The binder, a nanobody, covered a helix and the neighbouring strand on cobalt-precorrin 5A hydrolase from Phyllobacteriaceae, a surface that mixed charged side chains with hydrophobic ones and exposed backbone. All structures and binding outcomes here came from prediction, and none was measured.

Target sequence: MIVAGIGSRKGVSREQVLGAINTALGVHDLDIARLDALATGKLKQHEDAIFQAGRQLRRAIIIVGDAELAEAGKRARTHSELSLEATGAPSLSEAAALAAAGPGSRLLGPRIVREAVTCAIAISGDKA

Starting nanobody: QVQLVESGGGLAKPGGSLRLSCVATGTIFSIYDVGWYRQAPGKDRELVAEITRRGKIIYADSVKGRFTISRDDAKNAVYLQMSDLKSEDTAVYYCNIMPYPGSGGRGVFKPYWGQGTRVTVSS

A model of the two together, with the target as the first chain:
């Protein structure tokens, strides 16, 4: 399972979210077809652009709870004081991707930042 | 189980009109964003028109002034009135709903799609 975790400022556009996702996939040489879901935290559950992006990409949106974000955030590669204060995790995008991809998941790299949107890619652990 | 069934597609001449309908079962439209997307051969699926759950209507620039989206919550239906059809409007048209978290927040929220209805505008 490959998950794109999304963080953003308020009021970003669908195009900004899509642009960040495409940039993150490009950094890891991944086709959009490999992406299974988008993820974000409860803080962003009302950010229409994230849902509009998922709708256009035909991907589900996984909303991750604060406790899951904090736990997954221990494995984040990026530390943001704003994210840590707002969510209890040092990177919302990295923590959301890791949490949504499940236990044993890993980041493919640190988040990217593009036009007020952050995106990180996580892959689930191998499990039979 | 949510199901969406589109109808009203078919063959039209340039300048003609068609009316698409989408009826949902297994849910209530009034709590979702609803809309129409289209996919032409060899292209990505694109937005045509939507009505958000807050009542805002959005059109793609390519159809603005020619297409009208409406909804009838009593019939659990959404419609697309297409006028002044052009060959560029040839595509499969898909009805879509997108759930919204409401007050709960936690979960998995996936879009639901119909099977599509084909519109062909022949010159």

Residues were numbered sequentially along each chain, without an antibody numbering scheme. At the start, the binder's CDR3 paired backbone to backbone with target Ile61 and Ile63, while its CDR2 formed salt bridges with Asp48 and Arg55 on the target helix. Each candidate was built on the best design so far, the incumbent, and compared with it.

The first candidate was D33Q/R106K/P111L. Asp33 in CDR1 had grazed target Arg55. In CDR3, Arg106 had formed a salt bridge with target Glu68, and Pro111 had rested against target Arg55. All told, the variant was predicted to bind more weakly, and the starting design stayed. No reliable pose emerged. Removing an acid near Arg55 or loosening the loop at the proline may have hurt, but the substitutions could not be separated.

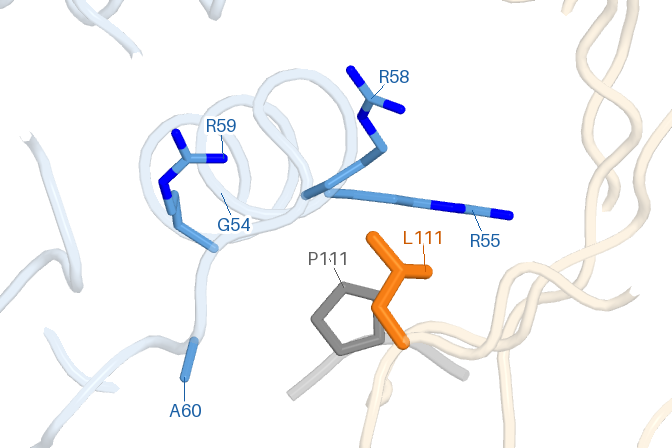
P111L, laid onto the earlier pose, near target Arg55, Arg58 and Arg59, with the old side chain gray, the new one orange and target residues blue. Here and below, any dashes link polar atoms that lie close in one sampled model; some don't hold up in repeat predictions, and the text doesn't count them.

In R54Y/G107V, CDR2 Arg54 had been salt-bridged to target Asp48, and CDR3 Gly107 had shared a backbone hydrogen bond with target Ile63. The pair improved predicted binding and became the incumbent. Tyr54 lay against target Asp48 and hydrogen-bonded to target His46, while Val107 kept the backbone bond and added side-chain packing on Ile63. Binder Tyr32 also reached target Phe51, as binder Pro101 left it. Closer packing may have outweighed the lost charge pair, though neither substitution could be credited alone.

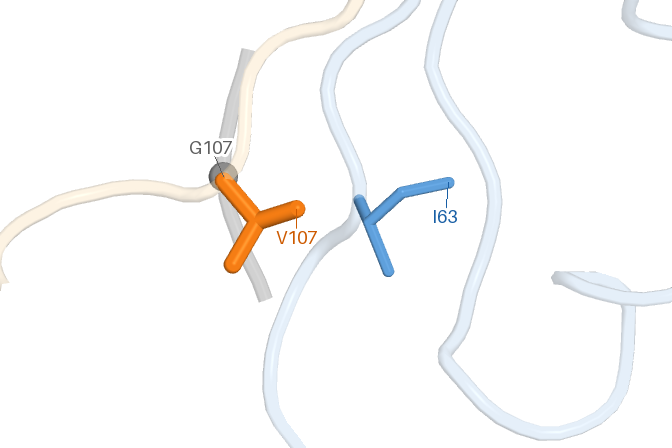
G107V beside target Ile63.

N96K/R106F/F109L lay entirely in CDR3. Asn96 had brushed target Arg55. Arg106 had paired with target Glu68, packed on Ile62 and Ala100, and hydrogen-bonded to the backbone of Ala99 and Ala100. Phe109 had packed on target Phe51 and Ile63, with a backbone bond to Ile61. The candidate was expected to weaken binding greatly and was dropped, with no dependable pose. Plausible causes were a lysine facing a basic patch, the loss of arginine's polar contacts, and a smaller side chain on the hydrophobic surface.

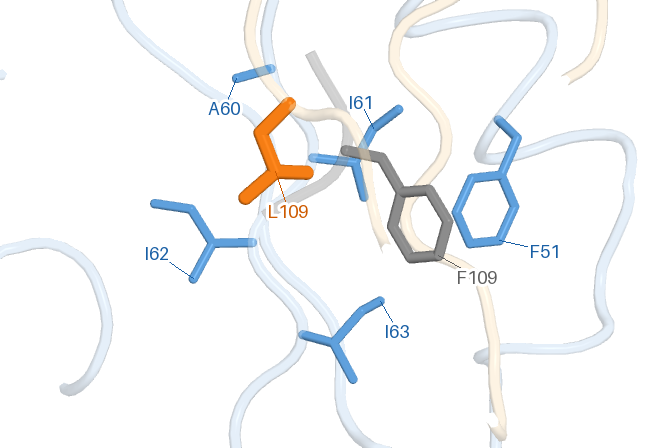
F109L, laid onto the earlier pose, near target Phe51, Ile61 and Ile63.

Y32L/G35L/R106G changed the same arginine along with two CDR1 residues: Tyr32, which had leaned on target Phe51, and Gly35, which had just reached target Arg55. Overall, the variant bound far more weakly in the prediction and was set aside. Its placement was uncertain. Glycine could supply none of Arg106's side-chain contacts, and leucine may not have fitted the space at position 35.

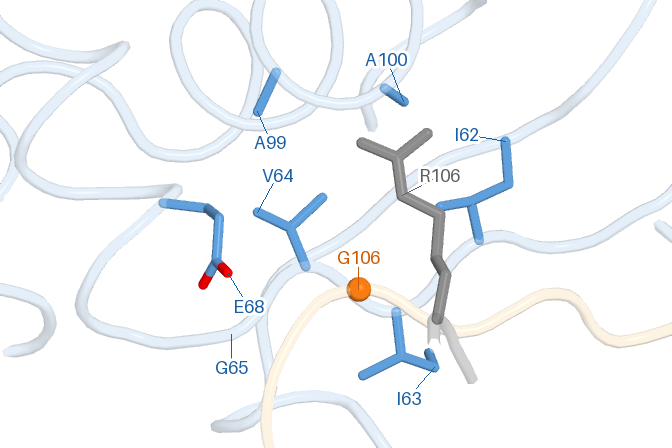
R106G near target Ile62, Glu68, Ala99 and Ala100.

Next came V34F/I51Y/T52V. The backbone of CDR1 Val34 had hydrogen-bonded to target Arg55. In CDR2, Ile51 had made no lasting contact, and Thr52 had lightly touched target Asp48 and Gln52. These substitutions left computed binding about where it was, so the incumbent stayed. Phe34 only skimmed Arg55, Tyr51 remained out of contact, and Val52 packed on Asp48. Framework Tyr37 regained packing on target Arg55, and the small gains and losses perhaps cancelled.

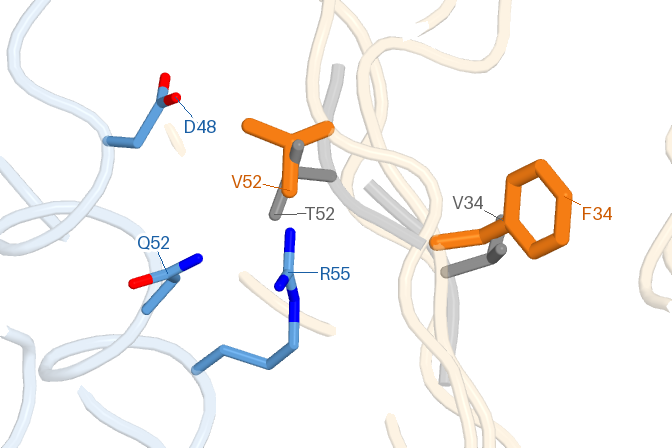
T52V and V34F with target Asp48, Gln52 and Arg55.

In I58D/P111N, CDR2 Ile58 had sat at the fringe of target Arg14 and Gln52, while Pro111 had packed on target Arg55, Arg58 and Arg59. The pair was expected to weaken binding and was not kept. Binder Asp58 did form a salt bridge with target Arg14, and Asn111 hydrogen-bonded to the backbone of target Arg59. These polar gains may not have repaid the loss of proline's packing and rigidity.

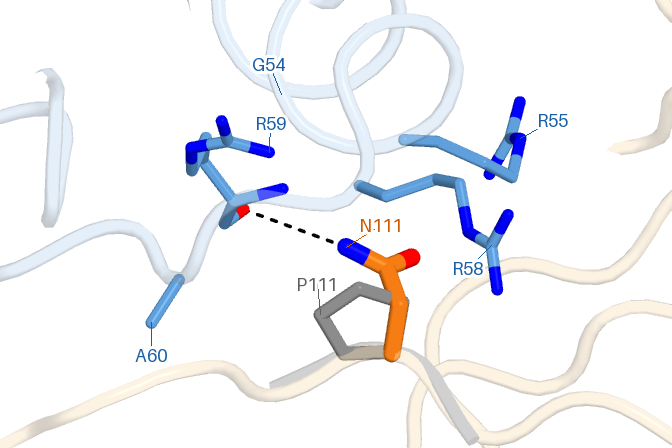
P111N near target Arg55, Arg58 and Arg59.

E50T replaced a CDR2 glutamate that had formed salt bridges with target Arg14 and Arg55 and also packed on the latter. On balance, the variant was predicted to bind more weakly, and it was discarded. Thr50 had no lasting contact and the pose shifted, costing the binder its contacts with target Gln45, His46 and, through Tyr32, Phe51. The long acidic side chain had probably helped hold the binder in register on the helix.

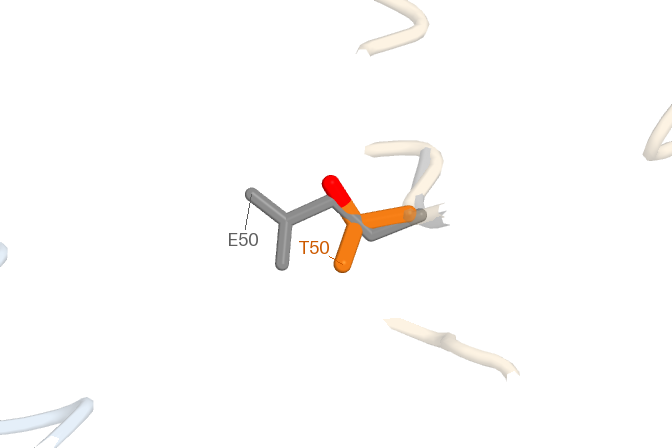
E50T, with the old binder laid onto the new pose and no target residue close enough to draw.

Y100R changed a CDR3 tyrosine that had no persistent contact with the target. It sharply impaired predicted binding and was not kept. There was no trustworthy pose, and the tyrosine's contacts did not explain the loss.

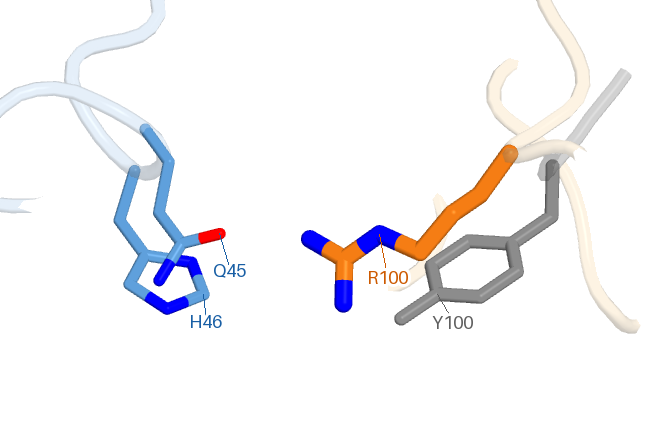
Y100R near target Gln45 and His46.

N96D altered the CDR3 asparagine that had only brushed target Arg55. It was expected to improve binding and became the incumbent. Asp96 formed a salt bridge with target Arg58. In the framework, Tyr37 packed on target Arg55 and Arg45 hydrogen-bonded to the backbone of target Gln56, although CDR3 Pro111 slipped off Arg55. Aspartate is nearly the same shape as asparagine, so the gain probably came from placing negative charge beside the target's arginines.

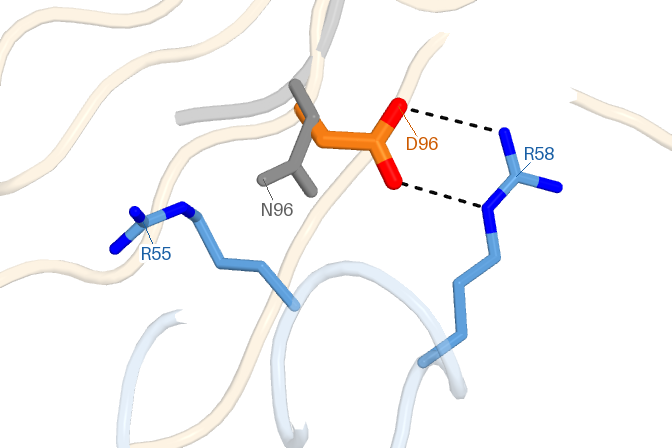
N96D with target Arg55 and Arg58.

Y100R/G104K changed two CDR3 residues, neither of which had been in regular contact with the target. Taken together, the substitutions gave much weaker modelled binding, and the incumbent stood. No reliable pose was found. Added positive charge or an altered loop shape could have been responsible, but the contacts offered no evidence.

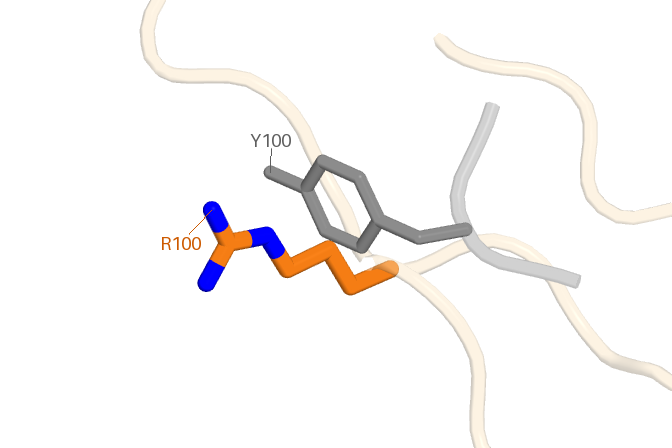
Y100R, with no target residue close enough to draw.

D96N/V107G restored two starting residues. Asp96 had paired with target Arg58, and Val107 had both packed on target Ile63 and bonded to its backbone. The reversal impaired predicted binding and was not adopted. Asn96 hydrogen-bonded to and packed on target Arg55, Gly107 kept only the backbone bond, and the framework lost contacts with target Gln56 and Arg58. The result fitted a benefit from the charge at 96, though the valine's share was unresolved.

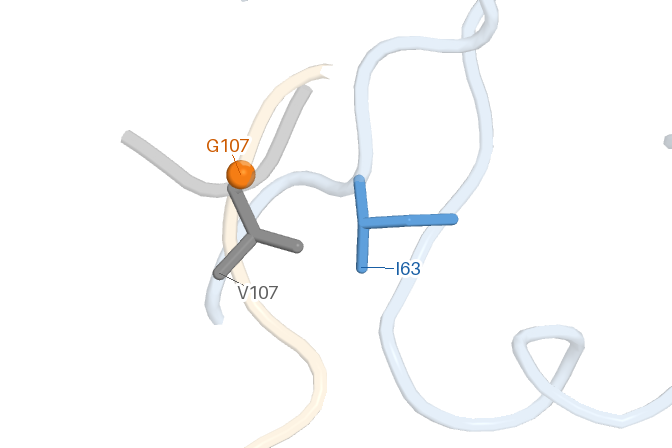
V107G beside target Ile63.

Y100R was then tried alone on the Asp96 incumbent, where Tyr100 still had no stable contact. It was expected to weaken binding greatly and was dropped. Arg100 found no partner, and the salt bridges from binder Asp33 to target Arg55 and from binder Glu50 to target Arg14 disappeared. In this setting, the arginine seemed to disturb the interface without adding to it.

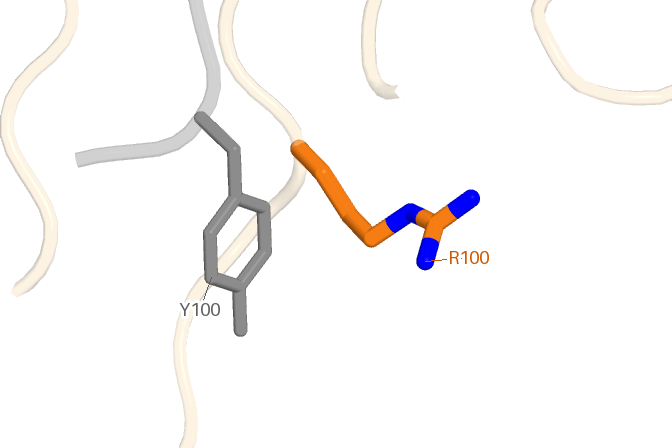
Y100R on the Asp96 design, with no target residue near enough to draw.

T52R replaced the CDR2 threonine at the edge of target Asp48 and Gln52. In sum, the variant was predicted to bind far more weakly, and it was set aside without a dependable pose. Since the similarly sized valine had been tolerated in an earlier combination, arginine may have been too long here, or may have brought its charge too close to target Arg55.

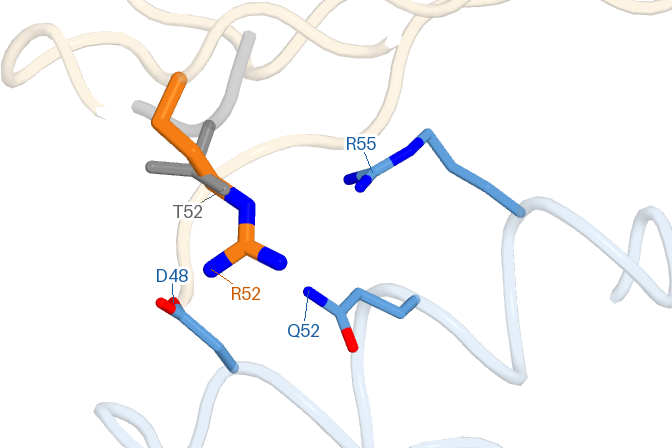
T52R, laid onto the earlier pose, near target Asp48, Gln52 and Arg55.

In E50D/D96E/V107S, Glu50 had paired with target Arg14 and Arg55 and hydrogen-bonded to target Gln52. Asp96 had paired with target Arg58, and Val107 had lain along target Ile63. The combination severely impaired computed binding and was not kept. The binder could not be placed with confidence. Both acids kept their charge but changed length, which suggested that reach mattered, although the serine could also have contributed.

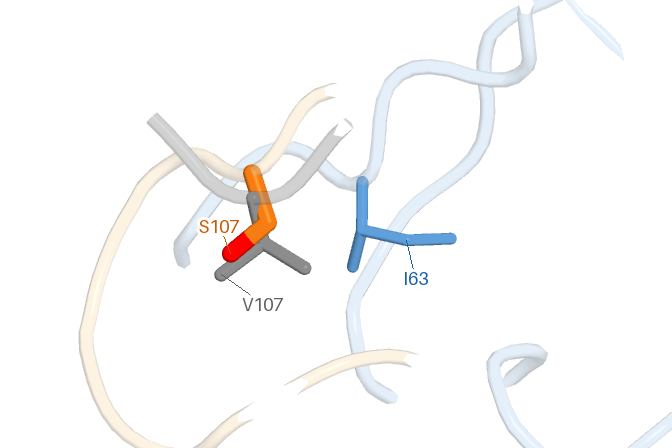
V107S beside target Ile63.

I58N/Y100R/V107G changed Ile58, which had skimmed target Arg14 and Gln52; Tyr100, which had no lasting contact; and Val107, which had packed on and backbone-bonded to target Ile63. The candidate was expected to improve binding and became the incumbent. Arg100 now formed a salt bridge with target Asp48 and packed on target Phe51. Asn58 lightly touched target Asp48 and Gln52, and Gly107 kept the backbone bond. Binder Lys56 also paired with Asp48, while Asp96 lost target Arg58 but was salt-bridged to Arg55. The links from binder Asp33 to Arg55 and from binder Glu50 to Arg14 were lost. Because Y100R alone had fared so poorly, its new fit probably depended on one or both companions, perhaps through glycine letting CDR3 settle differently.

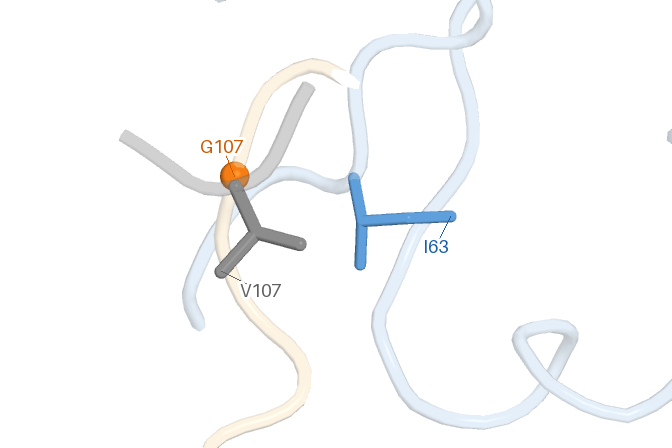
V107G, in the candidate carrying Asn58 and Arg100, beside target Ile63.

That candidate was the best overall. It carried R54Y/I58N/N96D/Y100R relative to the start, had a confidently modelled interface, and was predicted to bind far better than the starting design.

Final nanobody: QVQLVESGGGLAKPGGSLRLSCVATGTIFSIYDVGWYRQAPGKDRELVAEITRYGKINYADSVKGRFTISRDDAKNAVYLQMSDLKSEDTAVYYCDIMPRPGSGGRGVFKPYWGQGTRVTVSS

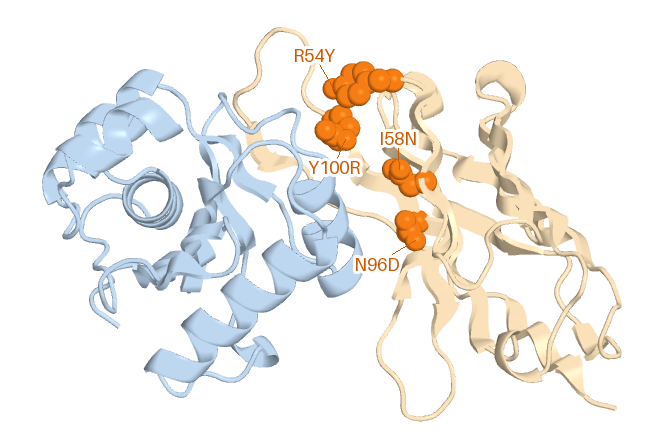
The whole final complex, with the target pale blue, the binder pale orange and the side chains that differ from the start as orange spheres.

For this target, the predictions favored acids of suitable length facing Arg55 and its basic neighbours: glutamate at binder position 50 and aspartate at 96, each supported by a single substitution. The best model covered target Phe51 with binder Met98, Pro101 and Phe109, and paired the CDR3 backbone at 107 and 109 with target Ile63 and Ile61, for which glycine at 107 was enough. It also kept binder Arg106 against target Glu68, Pro111 against the target's arginines, and framework Tyr37, Arg45 and Trp113 along the end of the target helix. Every candidate that changed 106, 109 or 111 had weaker predicted binding, though always with other substitutions present.

Target Asp48 was met by binder Lys56 and Arg100, with Tyr54 carried over from an earlier gain, but arginine at 100 was favored only alongside Asn58 and Gly107. The predictions argued against a short neutral residue at 50, a long basic one at 52, and adding Arg100 on its own.